# Reshaping a nanobody interface with dihydrofolate reductase

The target, a bacterial dihydrofolate reductase: MSGVGTGKVVVNRAMSLDGFIAGPDHAMGWIAEHLTADVFPEVMAATGAMLVGRGTYEVAKRMSADDTGYDGGPQFVLTHEPPAEPDPTVTFLTCGIEEAVATARAAAGGKDLEVLGADVAAQCLRHGLVDEVLVYVLPVLLGDGVRFSPPGLGRVDLEPIGNTRSGAVTMLRFRVRKQARPAH

The starting binder, a nanobody: EVQLVESGGGVVQPGGSLRLSCAASGFTIRNYFVYWYRQAAGIERELIASIIDEDNIKYVKSVKGRFTISRDNSENTMYLQMNSLRAEDTGLYYCATARMWWDGEFFNQHWGQGTLVTVSS

Predicted starting complex, target first:
């Protein structure tokens, strides 16, 4: 219980003021101008494992076959159809989202589990599995691109629990309010 | 074991030049953003140069035109060429790398330990 039960399930995103996490054609240069190596040391220190959607994993492998980008702890990829070739840098999970989160959270060593990928994050939100949402609001209006919230997620209520500023970046932290459950 | 190791610092006269090197081991810098920071005594560490990609190379005003950041992916090394050095450039120079995922936000950041540059007359 100690250590394992204190880590949070978190969703972190850089976001334009008008709600986009990537530009058209997934342009990311506008983010990198503001999210430098010195902006997020506490997020890196707090993360002990990652749970990643299959699509995000595939993009990462196309960018670098030998390095999927995270080296601070275990990486889990949720997919119903794992690739035939093993990848020693990740663990594939074929279970449902609740079991996937439980497995990845247990591997985080008392630190936080970061969830990446819009579909996986949406599943986690719908199932009440996300504890906190952290957004890094950048001083940019993009006008078009990839939305933070996917269509069909529905309303998710958030409680503000913090805000800070690092240079031109405003960090907003929210606790996810759990929805009322049907009769237990 | 992931490391960034700076070298090439030293003592130089005003107007002189130095080339700093930063060798990476345990990961491949090709897929990373690369940065140089400096820290003068009594001042917070500041970003001075960055390569996001070949078309997005940035410098702070105080070094623009005098310093050049570069990388050699085949040597897994980044560099900072410093020309026309001034007394104000004295400080500890750090290299750093970071990476982002396509539709999610996570930095996989690494820092060097620093190399001292002293510009004195």
């Amino acid at each position: 219980m100690s250590g394992v039960g204190t880590g949070k399930v978190v969703v972190n995103r850089a976001m334009s003021l008008d709600g986009f996490i990537a530009g058209p054609d997934h342009a990311m240069g506008w983010i990198a101008e503001h999210l430098t190596a010195d902006v997020f040391p506490e997020v890196m220190a707090a993360t002990g494992a990652m749970l990643v959607g299959r699509g995000t994993y595939e993009v990462a492998k196309r960018m670098s076959a030998d390095d999927t980008g995270y080296d601070g702890g275990p990486q889990f990829v949720l997919t119903h159809e794992p690739p035939a070739e093993p990848d020693p840098t990740v663990t594939f999970l074929t279970c449902g989202i609740e079991e996937a989160v439980a497995t990845a959270r247990a591997a985080a060593g008392g630190k936080d589990l970061e969830v990446l990928g819009a579909d996986v994050a949406a599943q986690c939100l719908r199932h009440g599995l996300v504890d906190e949402v952290l957004v890094y609001v950048l001083p940019v209006l993009l006008g078009d691109g990839v939305r933070f919230s996917p269509p069909g997620l529905g309303r998710v209520d958030l409680e503000p629990i913090g805000n800070t500023r690092s240079g031109a970046v405003t960090m907003l932290r929210f606790r996810v309010r759990k929805q009322a459950r049907p009769a237990h | 074991e992931v490391q960034l190791v700076e070298s090439g610092g030293g003592v130089v006269q005003p107007g002189g030049s130095l080339r700093l090197s930063c060798a990476a081991s345990g990961f491949t810098i090709r897929n990373y953003f690369v940065y140089w920071y400096r820290q003068a005594a009594g001042i917070e560490r500041e970003l001075i140069a960055s390569i996001i990609d070949e078309d997005n190379i940035k410098y702070v005003k105080s070094v623009k035109g005098r310093f050049t950041i570069s990388r050699d992916n085949s040597e897994n090394t980044m560099y900072l060429q410093m020309n026309s050095l001034r007394a104000e450039d004295t400080g500890l120079y750090y290299c750093a790398t970071a990476r982002m995922w396509w539709d999610g936000e996570f930095f996989n950041q690494h820092w060097g330990q620093g190399t001292l540059v002293t510009v004195s007359s």

Numbering runs sequentially along each chain and follows no antibody scheme. All structures and outcomes here are computed predictions, not laboratory measurements.

The nanobody's CDR1 loop and framework rest against the target's Ala32 to Asp38 stretch. Its CDR3 loop reaches nonpolar target residues, including Phe40, Met44 and Leu116, and an acidic loop running from Asp67 to Asp71. Each design is built from, and compared with, the best design so far.

## 1. Phe106→Leu

Phe106→Leu in CDR3 leaves the modelled interface about as good as before. The phenyl ring lies against target Met44, Thr47 and Tyr70, whereas leucine meets target Asn12, Val43, Glu114 and Tyr136. One set of neighbours seems to substitute for the other, and the mutation is not kept.

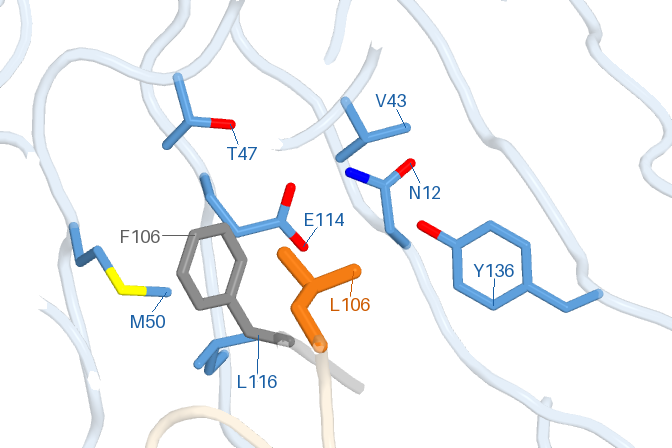
Phe106→Leu, with the old side chain gray, the new one orange, and target residues including Asn12, Val43 and Tyr136 blue. Throughout, dashed lines are the polar contacts of just the one model drawn; only those that persist from model to model count as bonds in the text.

## 2. Tyr32→Asn

In CDR1, Tyr32→Asn makes no appreciable difference. Tyrosine only grazes target Asp67 and Gly69, and the smaller asparagine finds no lasting partner, so there is probably little to lose here.

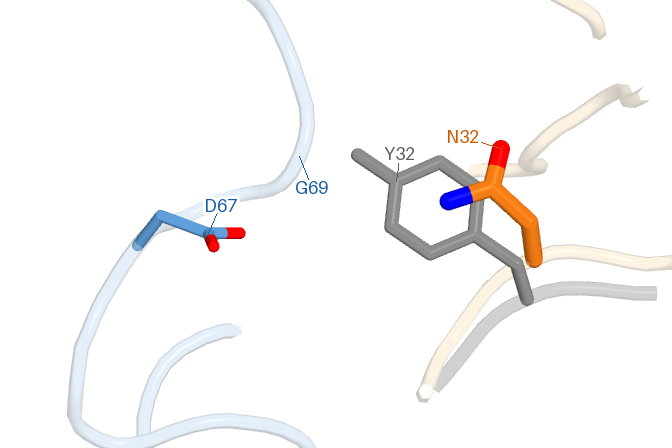
Tyr32→Asn beside target Asp67 and Gly69.

## 3. Phe27→Thr and Phe106→Tyr

With Phe27→Thr in CDR1 and Phe106→Tyr in CDR3, the modelled interface holds level. Position 27 goes from no stable contact to brushing target Asp67. Tyr106 keeps target Met44 but exchanges Thr47 and Tyr70 for Met50 and Glu114, apparently an even trade.

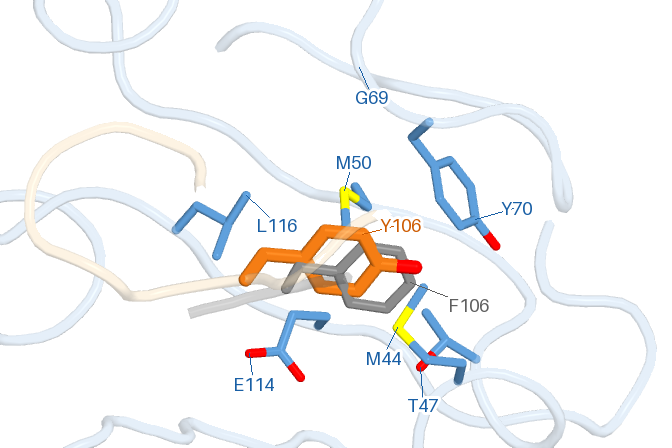
Phe106→Tyr among target Met44, Thr47, Met50, Tyr70 and Glu114.

## 4. Tyr32→Thr

Tyr32→Thr neither improves nor harms the modelled interface. Like asparagine, threonine gives up the light touch on target Asp67 and Gly69. Both results suggest that the ring at position 32 contributes little.

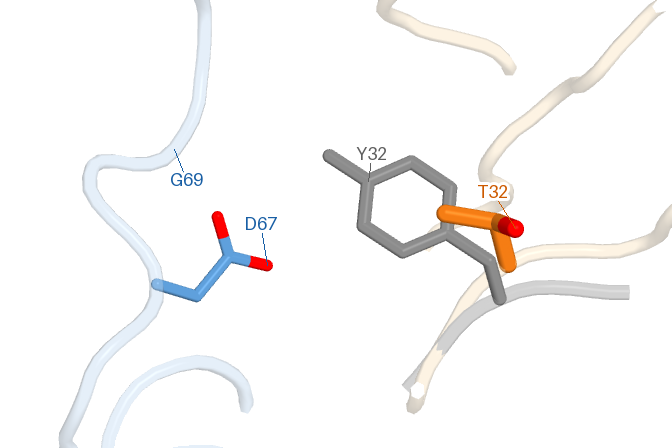
Tyr32→Thr near target Asp67 and Gly69.

## 5. Asn108→Ser

After Asn108→Ser in CDR3, the design fares about the same. Asparagine hydrogen-bonds to target Asp71 and the Gly69 backbone, while the shorter serine merely skims target Tyr70. The contacts do not explain why losing these bonds costs so little.

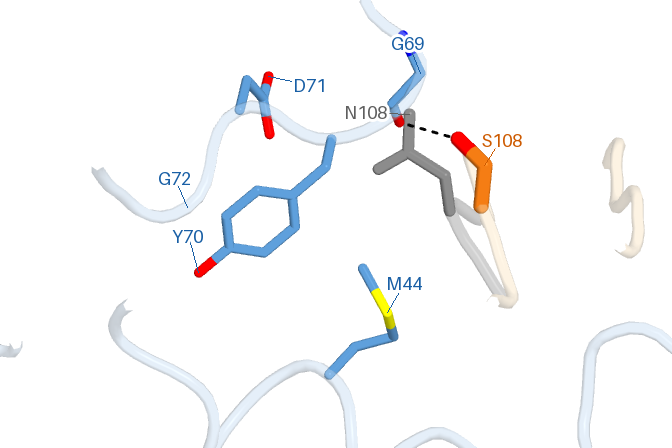
Asn108→Ser next to target Gly69, Tyr70 and Asp71.

## 6. Ile52→Trp and Gln109→Phe

Pairing Ile52→Trp in CDR2 with Gln109→Phe in CDR3 brings no net change. Position 52 loses its faint contact with target Ala32, and position 109 keeps target Ala37 while swapping Met44 for Thr36. Binder Tyr35 and Ala98 lose their packing against that same alanine, so the added bulk may simply redistribute contacts.

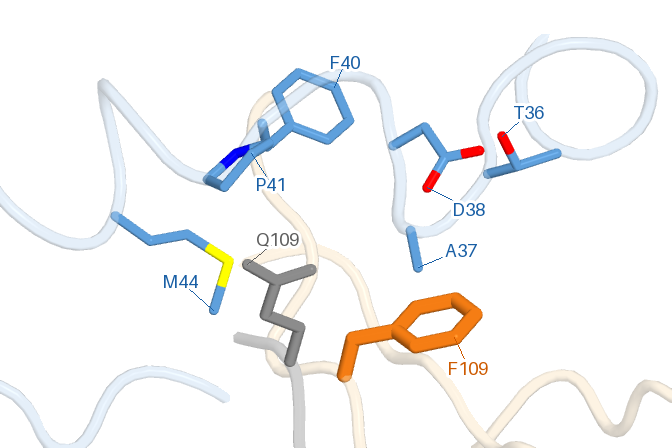
Gln109→Phe with target Thr36, Ala37 and Met44.

## 7. Tyr32→Asp and Tyr35→Glu

With Tyr32→Asp and Tyr35→Glu in CDR1, the modelled interface deteriorates. Beforehand, Tyr35 covers target Thr36 and Ala37 and Tyr32 grazes the acidic loop; afterwards, the nanobody cannot be placed reliably. Lost aromatic packing or added negative charge near target aspartates could be responsible, but neither mutation is tested alone.

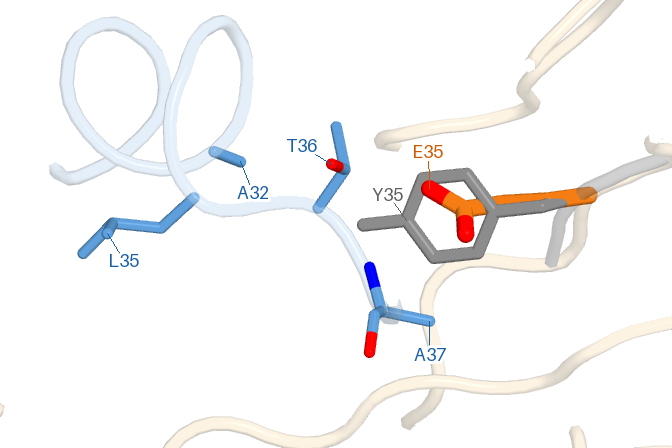
Tyr35→Glu, laid onto the earlier design's pose, by target Leu35, Thr36 and Ala37.

## 8. Asn31→Glu and His110→Trp

Asn31→Glu in CDR1 and His110→Trp in CDR3 together worsen the modelled interface. The original residues lightly touch target Ser64 and Asp71, respectively. The variant has no dependable placement, so its contacts cannot reveal whether charge, bulk or something else is at fault.

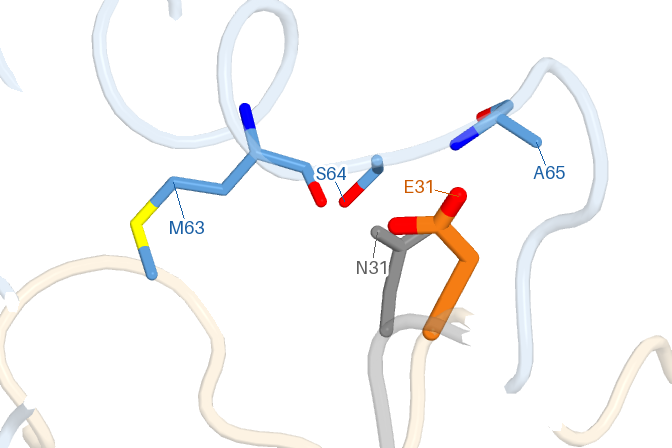
Asn31→Glu near target Met63, Ser64 and Ala65.

## 9. Met100→Ile and Trp101→Ser

The CDR3 mutations Met100→Ile and Trp101→Ser leave the modelled interface on a par with the start, still the best design so far. Isoleucine preserves methionine's contact with target Ile31. Serine keeps target Gly69 but loses tryptophan's reach to Thr68, Tyr70 and Leu116. Why that loss is tolerated is unclear.

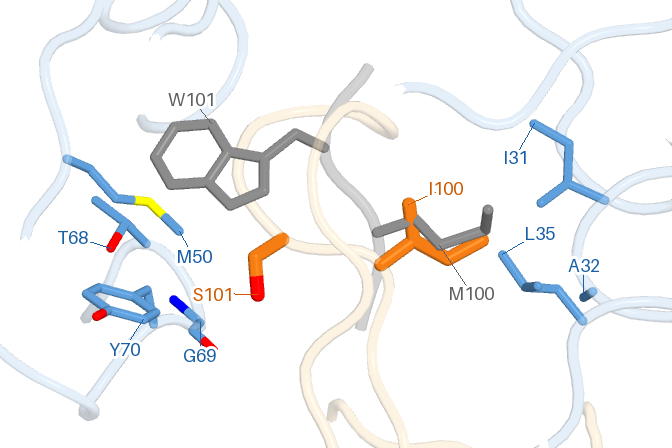
Met100→Ile and Trp101→Ser with target Ile31, Thr68, Gly69 and Tyr70.

## 10. Ala98→Leu

Ala98→Leu, at the base of CDR3, improves the modelled interface and is carried forward. Alanine touches target Ala37, while the longer leucine reaches target Phe40, a good nonpolar partner that plausibly accounts for the gain. Binder Phe106 also meets that ring, and binder Gly104 gains a backbone hydrogen bond with target Ala14.

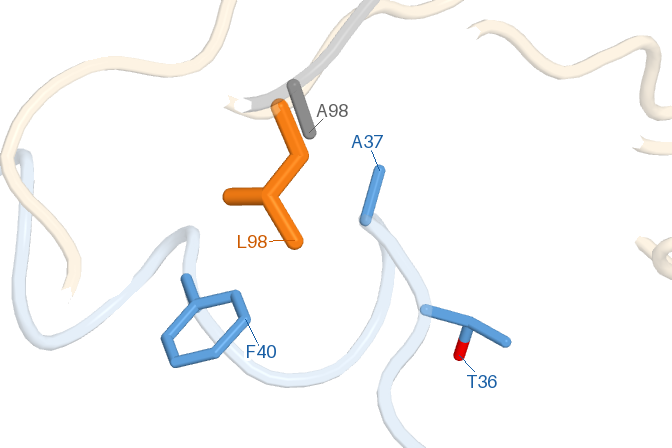
Ala98→Leu facing target Thr36, Ala37 and Phe40.

## 11. Phe33→Trp

Adding Phe33→Trp in CDR1 has no clear effect, and this design is set aside. The larger ring retains target Ala32 and extends to Ile31, while binder Phe106 loses target Tyr136, perhaps offsetting the extra packing.

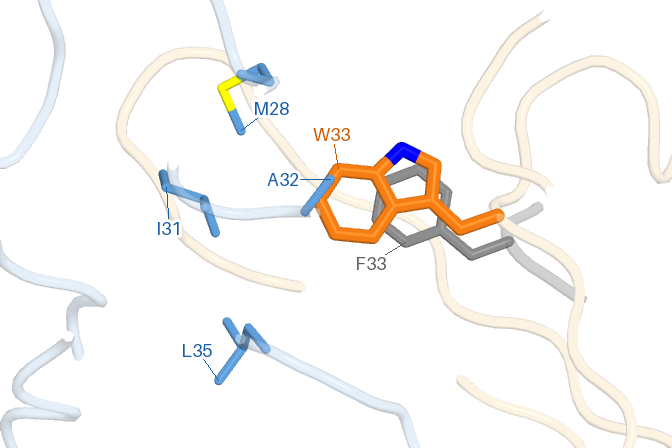
Phe33→Trp against target Ile31 and Ala32.

## 12. Leu98→Val

With Leu98→Val, the modelled interface holds steady, so leucine stays. Valine still reaches target Phe40 and also touches Ala37. Comparing alanine, valine and leucine suggests that reaching the target's ring matters more than the exact shape of the side chain.

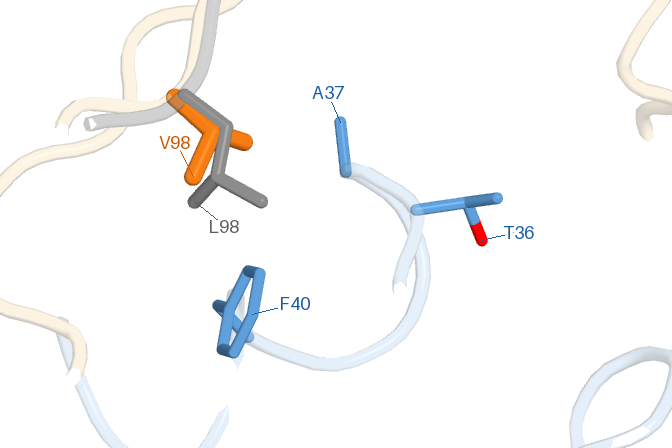
Leu98→Val beside target Ala37 and Phe40.

## 13. Gly104→Thr and Phe106→Met

When CDR3 takes Gly104→Thr and Phe106→Met, the modelled interface deteriorates. Threonine loses glycine's backbone bond to target Ala14 and only brushes Arg13 and Met28. Phe106 by now contacts target Asn12, Phe40, Val43, Met44 and Tyr136, of which methionine retains just Phe40. Either lost glycine flexibility or thinner packing might be the cause.

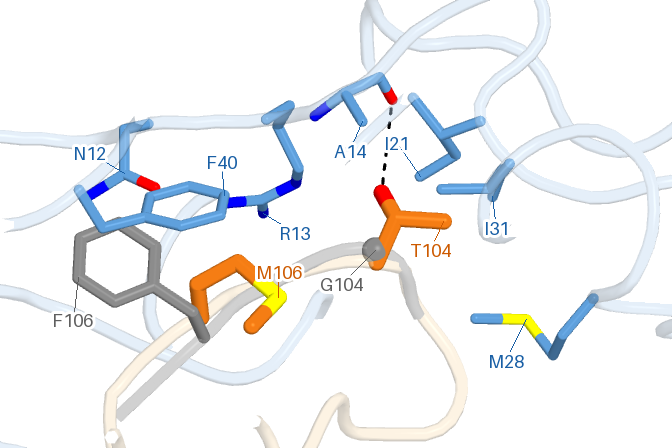
Gly104→Thr and Phe106→Met with target Arg13, Ala14, Met28 and Phe40.

## 14. Phe106→Pro

Phe106→Pro improves the modelled interface and joins Leu98 in the best design so far. Of phenylalanine's target partners, proline keeps only Phe40 and Met44. However, binder Trp101 gains target Val52, and binder Asp103 forms a salt bridge with target Arg13. Proline restricts the backbone, so it may help by positioning the rest of CDR3. Binder Gly104 loses its bond to target Ala14 here too, so that loss need not be harmful.

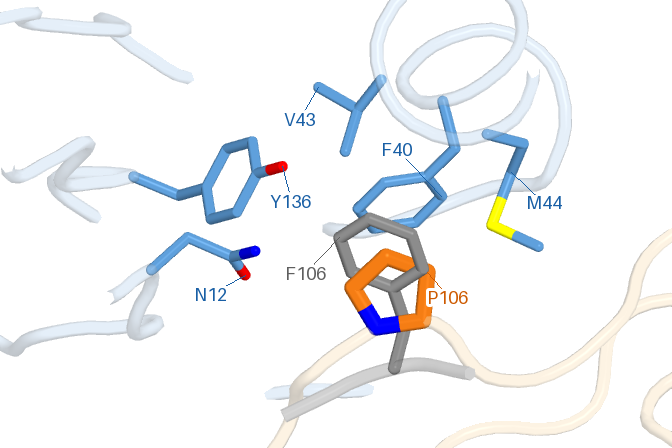
Phe106→Pro among target Asn12, Phe40, Val43, Met44 and Tyr136.

## 15. Tyr35→Phe and Arg99→Asn

With Tyr35→Phe in CDR1 and Arg99→Asn in CDR3, the modelled interface deteriorates sharply. Phenylalanine covers target Thr36 and Ala37 as tyrosine does. The short, neutral asparagine, however, cannot replace arginine's salt bridge to target Asp67. That is the likelier cause, although the missing tyrosine hydroxyl cannot be ruled out.

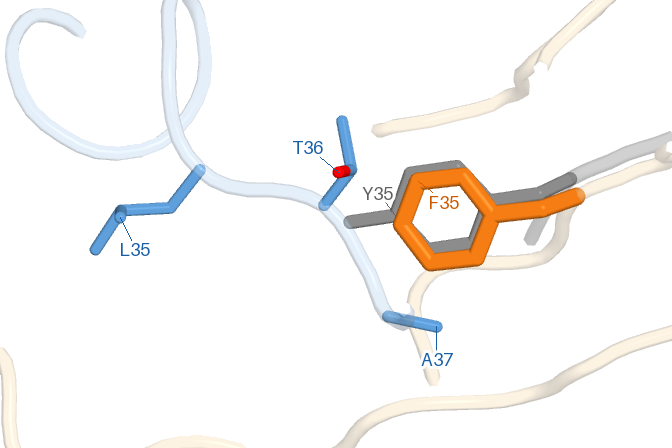
Tyr35→Phe over target Leu35, Thr36 and Ala37.

## 16. Trp102→His

Trp102→His in CDR3 makes the modelled interface worse. Histidine keeps tryptophan's contact with target Val59 and adds His26. The cost may lie elsewhere: binder Asn31 loses its hydrogen bond to target Ser64, and binder Asp103 its salt bridge to target Arg13.

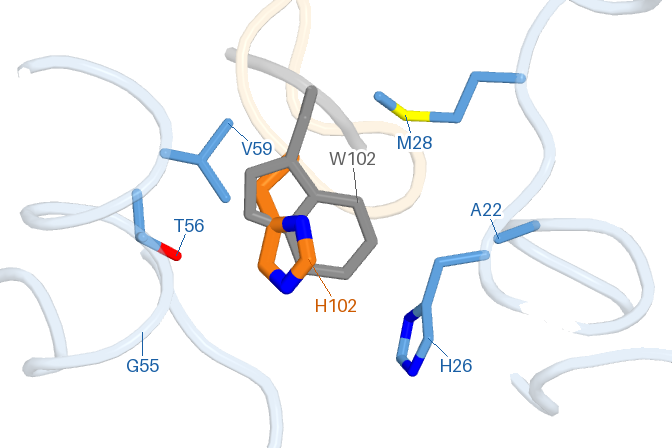
Trp102→His near target His26, Thr56 and Val59.

## 17. Phe33→Trp and Trp102→His

Made together, Phe33→Trp and Trp102→His improve the modelled interface, and both are kept. Trp33 rests on target Ala32 as phenylalanine does. His102 retains target Val59, adds Thr56 and now hydrogen-bonds to His26, putting its polar ring to use. Binder Trp101 and Asn31 gain hydrogen bonds to target Thr56 and Asp66, respectively, perhaps compensating for the Asp103 salt bridge, which is lost again.

Alone, Trp33 is neutral (before Pro106 is present) and His102 is harmful, so the benefit appears to depend on the combination.

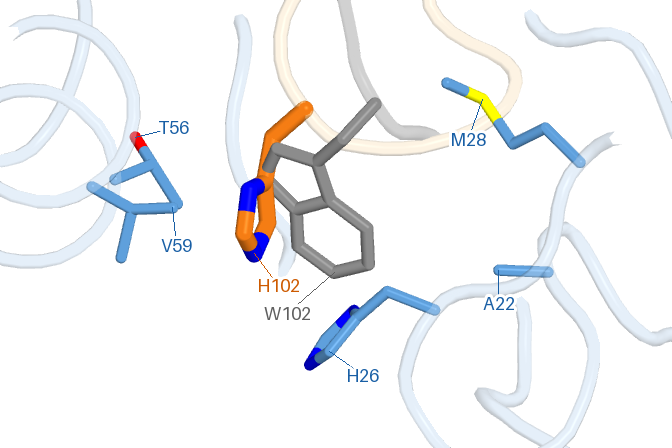
Trp102→His with target Ala22, His26, Met28, Thr56 and Val59.

## 18. Gln109→Tyr

After Gln109→Tyr in CDR3, the modelled interface deteriorates, so glutamine stays. Both side chains lie against target Phe40, Pro41 and Met44, but with tyrosine, binder Tyr35 and Leu98 lose target Ala37. The rigid ring may nudge these neighbours out of place.

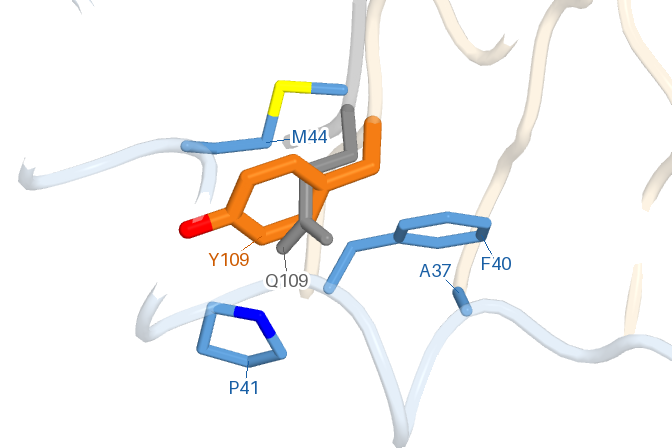
Gln109→Tyr beside target Ala37, Phe40, Pro41 and Met44.

## What this target wants from a binder

Design 17 is the best overall, with a confidently predicted interface far better than that of the start. It carries Phe33→Trp, Ala98→Leu, Trp102→His and Phe106→Pro.

Its sequence: EVQLVESGGGVVQPGGSLRLSCAASGFTIRNYWVYWYRQAAGIERELIASIIDEDNIKYVKSVKGRFTISRDNSENTMYLQMNSLRAEDTGLYYCATLRMWHDGEPFNQHWGQGTLVTVSS

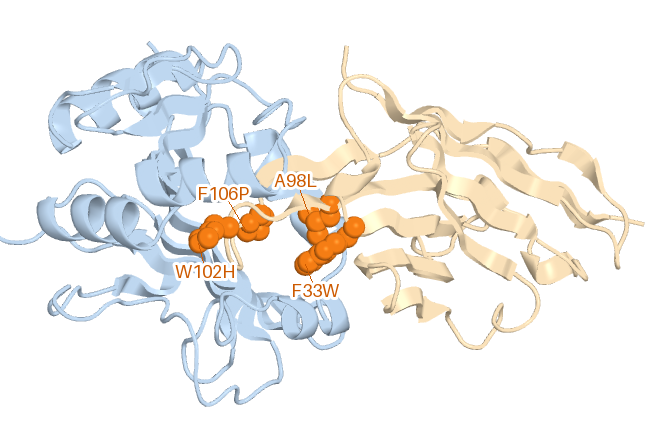
The final complex, with the target pale blue, the binder pale orange and side chains that differ from the start as orange spheres.

The predictions favor nonpolar packing around target Ala37 and Phe40. Binder position 98 does best with a branched hydrophobic residue, leucine or valine, while the aromatic Tyr35, Tyr37 and Trp111 cover target Thr36 to Asp38.

Further along CDR3, they favor proline at 106, and histidine at 102 when paired with tryptophan at 33. In this arrangement, binder Gly104 bonds to the backbone of target Ala14 and Ile21, and binder Trp101 and Phe107 pack around target Leu116. Opposite the acidic loop, they favor keeping the positive Arg99 for target Asp67, with binder Arg30, Asn31, Asn108 and His110 supplying further polar contacts.

The predictions disfavor tyrosine at binder position 109 and His102 without Trp33. They also disfavor these binder pairs, whose members are not tested separately: Asp32 with Glu35, Glu31 with Trp110, Thr104 with Met106 and, above all, Phe35 with Asn99.